Engineer: This site mixes charged side chains with aromatic and aliphatic ones, so a binder must cover greasy surface without stranding a charge. The target is a DUF4258 domain-containing protein from Mclasvirinae: MLYRITHHKHLHGDEYAIDGRTVHENLSERAAIRQLQQIAISYTAGGWTTRIDGYVLTASIKGGAIKTLYRVYAQD

The starting nanobody, numbered sequentially, is: QVQLQESGGGLVQAGGSLRLSCAASGSITSDYDMTWYRQAPGKQREWVATMLDSGRKKYASSVEGRFTLSRDNAKNTVYLQMNSLKPEDTAVYYCNLVYGTRAYWGQGTQVTVSS

Structure prediction before any mutation:
Amino acid sequence: MLYRITHHKHLHGDEYAIDGRTVHENLSERAAIRQLQQIAISYTAGGWTTRIDGYVLTASIKGGAIKTLYRVYAQD
Amino acid sequence: QVQLQESGGGLVQAGGSLRLSCAASGSITSDYDMTWYRQAPGKQREWVATMLDSGRKKYASSVEGRFTLSRDNAKNTVYLQMNSLKPEDTAVYYCNLVYGTRAYWGQGTQVTVSS
Repeated sequence: MLYRITHHKHLHGDEYAIDGRTVHENLSERAAIRQLQQIAISYTAGGWTTRIDGYVLTASIKGGAIKTLYRVYAQD
Repeated sequence: QVQLQESGGGLVQAGGSLRLSCAASGSITSDYDMTWYRQAPGKQREWVATMLDSGRKKYASSVEGRFTLSRDNAKNTVYLQMNSLKPEDTAVYYCNLVYGTRAYWGQGTQVTVSS
């Protein structure tokens, strides 16, 4: 089973305005979870607050208009 | 390895107009989001407007109808056209760029609106 990671955005004031974009694909499940962790490390180094809950990474920055999500799901 | 440069600030009388630019340079393609924030002396930073890579735009209610975002993909530049300026719009304006998995901030440009 191969997995992909998509990048989604939520603007403040919108309930569910999300634009999806594939940023990684053709990963094993283990590699996909590891890649989520690497993305979280990069955002934290950039001053974002991050949380991983299963297949979903959320990231936000205080005072920012964008809440960012990365989601892992199966390709087929 | 992405650098941002804001420009276009200055002093203008109330009712006037300015156009701010946020230019991105470095290893970058057009699939970025760009947001304008502003901060007045003694106040917290305030969201102004956002343009997503899709072209979707959203504005704070305090500026909607007066401020307009536009984009020149060849220059990797987003513009903020500010019309009908008020003294309350006086602030340092910052651009924020989200590209790939990273966020970047510019250094800001001062806008001063005299009454």

Analyst: Every structure and outcome here is predicted rather than measured. The starting design has no reliable pose, so its contacts are unknown.

Engineer: How does K58H, in the binder's CDR2, affect the bound state?

Analyst: It is predicted to destabilise it. The pose stays uncertain, leaving no contacts to explain why.

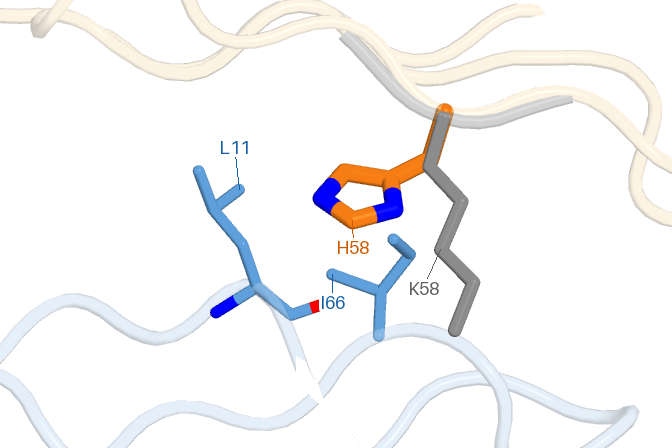
K58H near target L11 and I66, with the old binder overlaid on the new pose; close-ups show old side chains gray, new ones orange and target residues blue. Dashes in these pictures mark polar contacts in a single prediction; some don't hold up in repeat predictions, and the text doesn't count them.

Engineer: Is D33E in CDR1, with G100E in CDR3, worse at binding than the start?

Analyst: Yes, predicted worse. One replacement lengthens an acid and the other adds one, but without a trustworthy pose neither can be blamed.

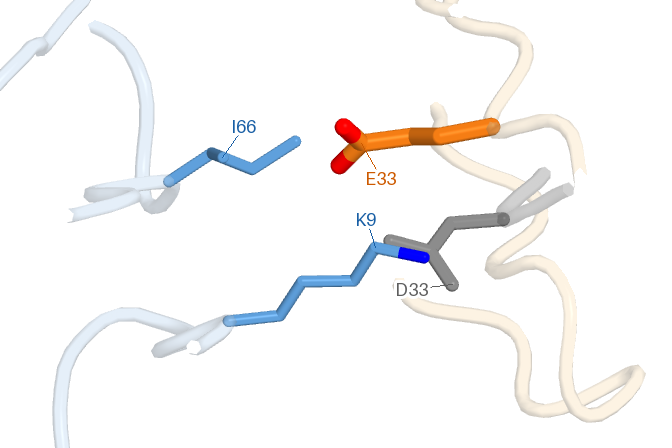
D33E with target K9 and I66.

Engineer: Which way does L52Y, in CDR2, shift affinity?

Analyst: Likely downward. Tyrosine is bulkier and more polar, but its placement is unresolved.

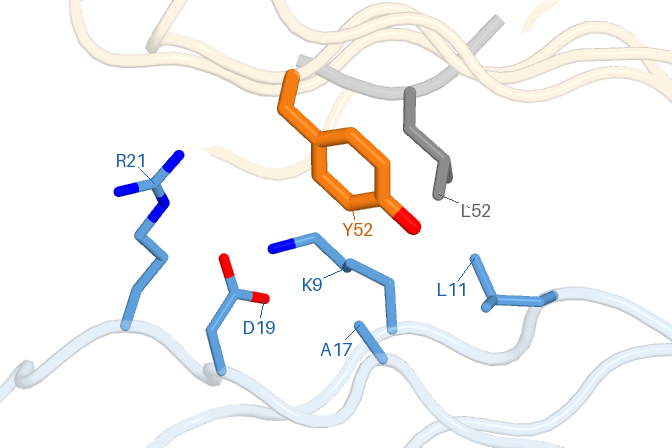
L52Y with target K9, L11, D19 and R21.

Engineer: If K58N were built, would it beat the start?

Analyst: Probably not; it is expected to fall short. Like histidine, asparagine gives up lysine's reach and dependable charge, and no clear pose emerges.

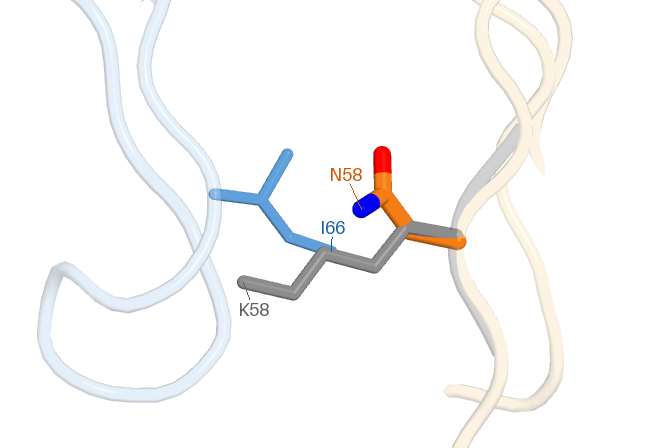
K58N near target I66, with the old binder overlaid on the new pose.

Engineer: Could L52Y with K58T cost the binder some grip?

Analyst: Yes, the predicted grip loosens, and the pose remains unsettled. Threonine fails to rescue the tyrosine variant.

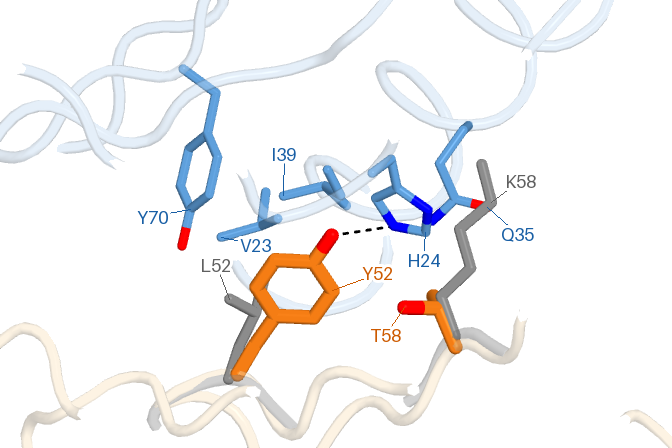
L52Y and K58T with target V23, H24, Q35, I39 and Y70, the old binder overlaid on the new pose.

Engineer: What does D31I, in CDR1, do to the complex?

Analyst: It strengthens it in the prediction, giving the best design so far and a credible pose. I31 only grazes target R21, too little to explain the gain; shedding the charge or reshaping the loop may matter more.

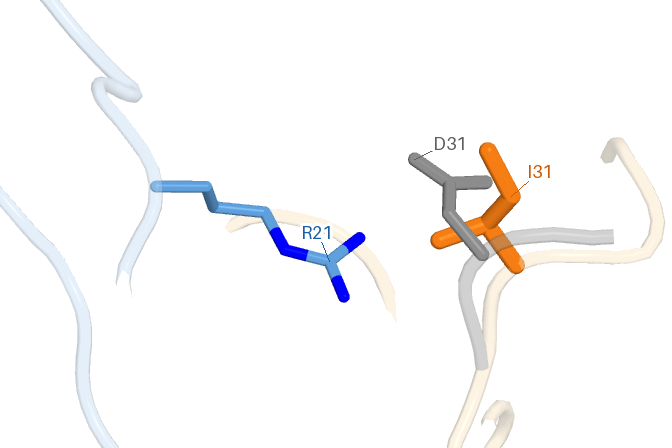
D31I with target R21.

Engineer: How do I31D and V98R affect the bound state? I31 brushes target R21, and V98, in CDR3, rests against target Y43 and W48.

Analyst: They are predicted to destabilise it, and the pose becomes unreliable. Arginine may be unwelcome near target K9, but undoing D31I could account for the loss alone.

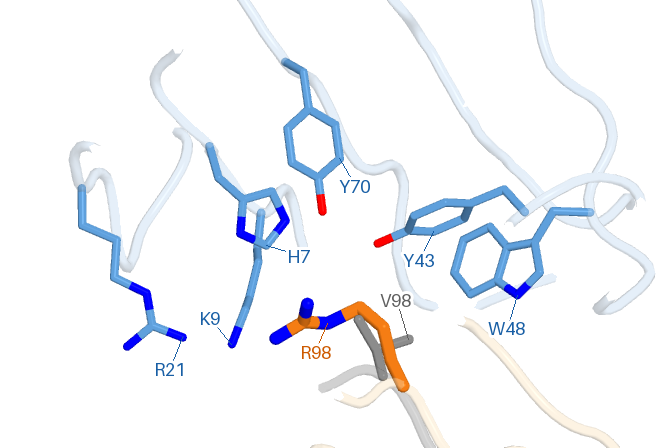
V98R with target H7, K9, R21, Y43 and W48.

Engineer: Is D53G worse than the best design so far? This CDR2 aspartate forms salt bridges with target K9 and R21, though it lies near the like-charged D19.

Analyst: Yes, computed to be worse, with no dependable pose. Glycine offers those basic residues no side-chain partner and may loosen the loop.

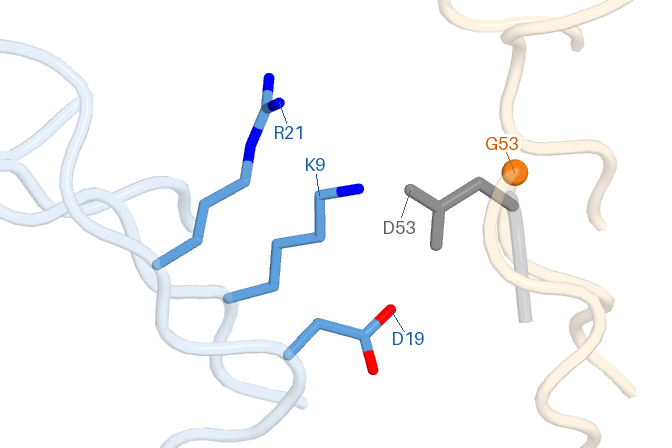
D53G with target K9, D19 and R21.

Engineer: Which way does S54F shift affinity? The CDR2 serine just reaches target D19.

Analyst: Likely sharply downward, and the pose is no longer clear. A large hydrophobic ring plausibly fits badly beside a carboxylate.

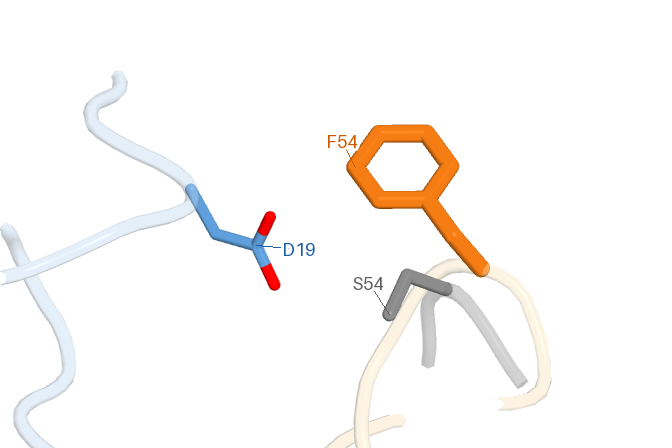
S54F near target D19, with the variant overlaid on the earlier design's pose.

Engineer: Would S54T with V98E beat the best design so far? S54 skims target D19, while V98 lies against target Y43 and W48.

Analyst: Most likely, yes, so both carry forward. T54 makes no lasting contact. E98 keeps the aromatic packing, forms a salt bridge with target K9 and hydrogen-bonds to target Y43 and T68. Binder D33 gains a bridge to target R21, while binder D53 loses its bridge to K9 and binder K58 its bond to the target's H12 backbone. Glutamate seems suited to this partly aromatic, partly basic patch, though its effect isn't isolated.

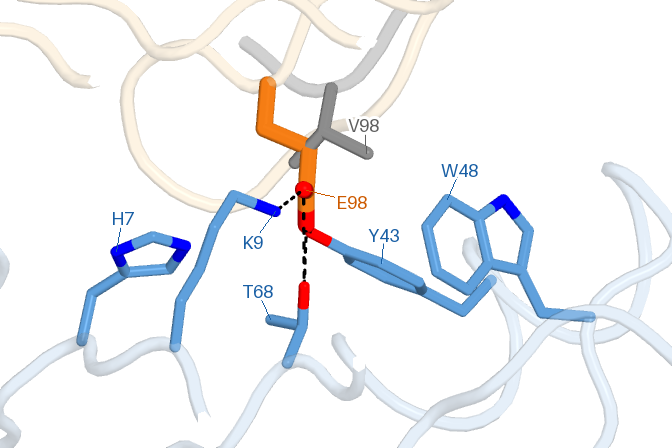
V98E with target H7, K9, Y43, W48 and T68.

Engineer: Could D53S with A103S cost some grip? D53 now pairs with target R21, and A103, in CDR3, sits against target Y43 and W48.

Analyst: No, the predicted grip tightens greatly, and both join the best design so far. S53 hydrogen-bonds to R21, while S103 keeps the packing and adds a hydrogen bond to W48. Binder R56 gains a salt bridge with target D19, and binder R102 a hydrogen bond to target S42, although packing on target K9 and L11 thins. Unlike glycine, serine 53 may keep R21 partnered while removing the acid near D19. The credit belongs to the pair.

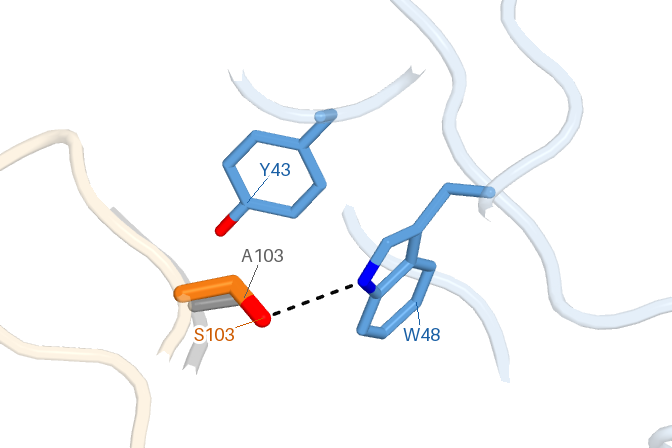
A103S with target Y43 and W48.

Engineer: What does R102T do to the complex? It removes the CDR3 arginine bonded to target S42.

Analyst: Nothing notable in the prediction, so R102 stays. Threonine only brushes target S42, Y43 and Y70, suggesting that the hydrogen bond contributes little.

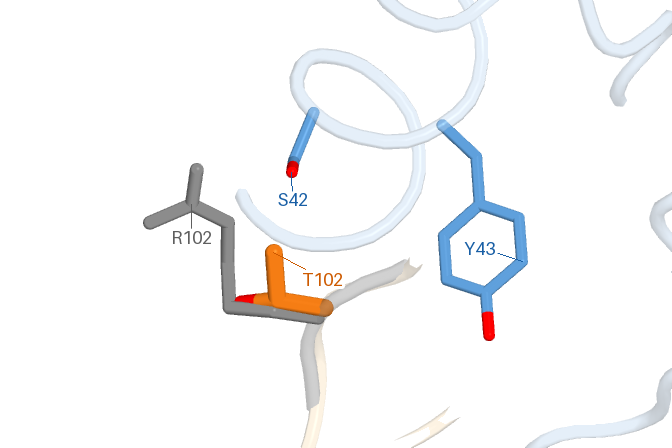
R102T with target S42 and Y43.

Engineer: How do Y32K and R102F affect the bound state? Y32, in CDR1, grazes target R21, and R102 bonds to target S42.

Analyst: They are predicted to destabilise it greatly. K32 lies against R21, and F102 makes only glancing contacts. New salt bridges appear elsewhere, but binder L52 leaves target K9 and binder T54 loses the hydrogen bond it has by now formed with target D19. Lysine beside arginine is a plausible cause, though phenylalanine could contribute.

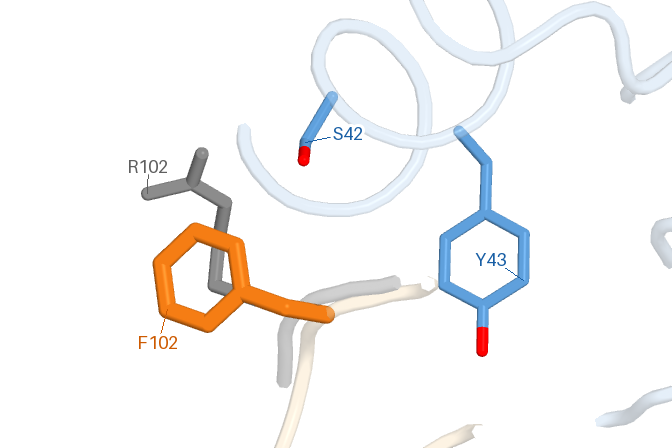
R102F with target S42 and Y43.

Engineer: Is Y32M with G100N worse than the best design so far? Y32 lightly contacts target R21, as G100 does target V23 and Y70.

Analyst: Yes, predicted far worse. Neither new residue holds a contact, and the binder loses D33's bridge to target R21 and T54's bond to target D19. Tyrosine's ring or glycine's flexibility may help position the loops.

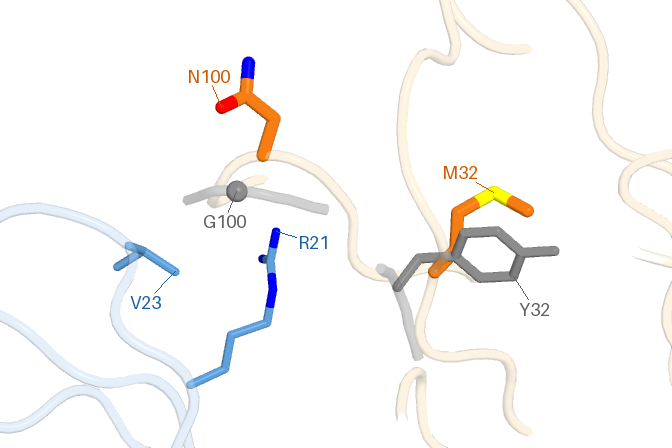
G100N and Y32M with target R21 and V23.

Engineer: Which way do Y32L and L52D shift affinity? Y32 skims target R21, and L52 nestles against target K9, I18 and D19.

Analyst: Likely steeply downward. L32 rests on R21, but D52 keeps only I18, and binder T54 and R56 both let go of D19. An added acid may repel D19. Still, every variant lacking Y32 drops heavily, always alongside another replacement, so the cause remains open.

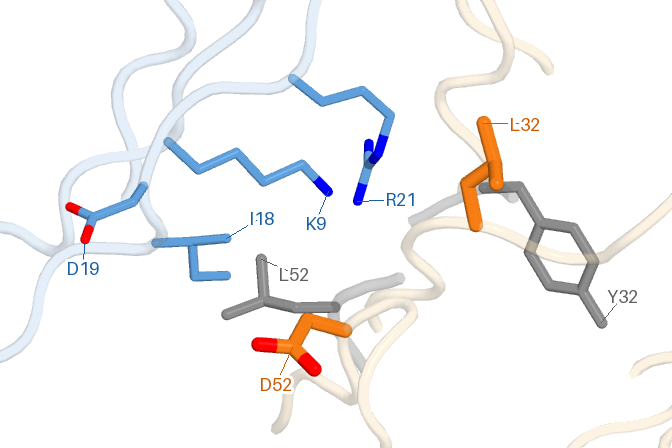
L52D and Y32L with target K9, I18, D19 and R21.

Engineer: Would T101M beat the best design so far? This CDR3 threonine leans on target V23 and I39.

Analyst: Probably not; they are expected to be even, so T101 stays. Methionine also reaches target H24, Q35 and Y70, but binder R102 loses its bond to target S42. Covering more surface brings no evident gain.

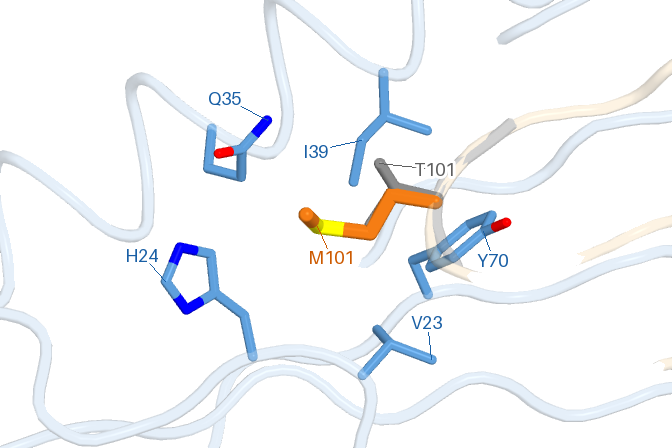
T101M with target V23, H24, Q35, I39 and Y70.

Engineer: Which design is best overall?

Analyst: The one carrying D31I, D53S, S54T, V98E and A103S, with a confident modelled interface and predicted binding far better than the start: QVQLQESGGGLVQAGGSLRLSCAASGSITSIYDMTWYRQAPGKQREWVATMLSTGRKKYASSVEGRFTLSRDNAKNTVYLQMNSLKPEDTAVYYCNLEYGTRSYWGQGTQVTVSS

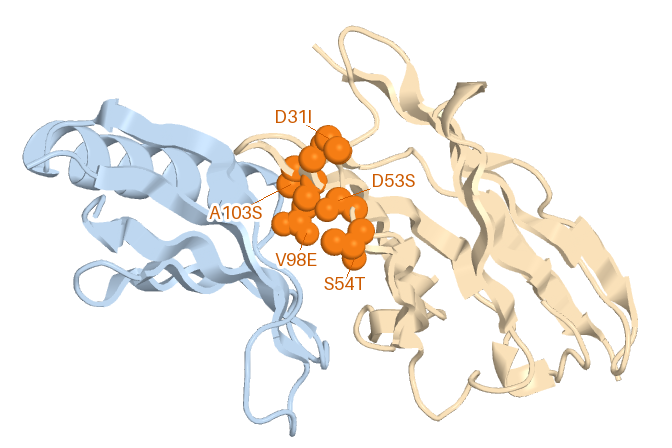
The final complex, with the target pale blue, the binder pale orange and side chains that differ from the start as orange spheres.

Engineer: What does this target want from a binder?

Analyst: The predictions favor matched polar partners surrounded by packing. Binder E98 supplies an acid for target K9 and hydrogen bonds to target H7, Y43 and T68, while small, polar S103 fits against target Y43 and W48. Binder D33 and S53 offer an acid and a hydroxyl to target R21; binder T54 and R56 offer a hydroxyl and a positive charge to target D19. Binder L52 and K58 cover target I18, and the framework's Y37, W47 and W105 cover the target's hydrophobic L11, W48, I61 and I66.

On the binder, the predictions favor keeping I31, L52 and K58 and, less certainly, Y32 and G100. Threonine at 102 or methionine at 101 is tolerated without benefit. They disfavor glycine at 53, a bulky ring at 52 or 54 and, tentatively, added charges that face like charges on the target.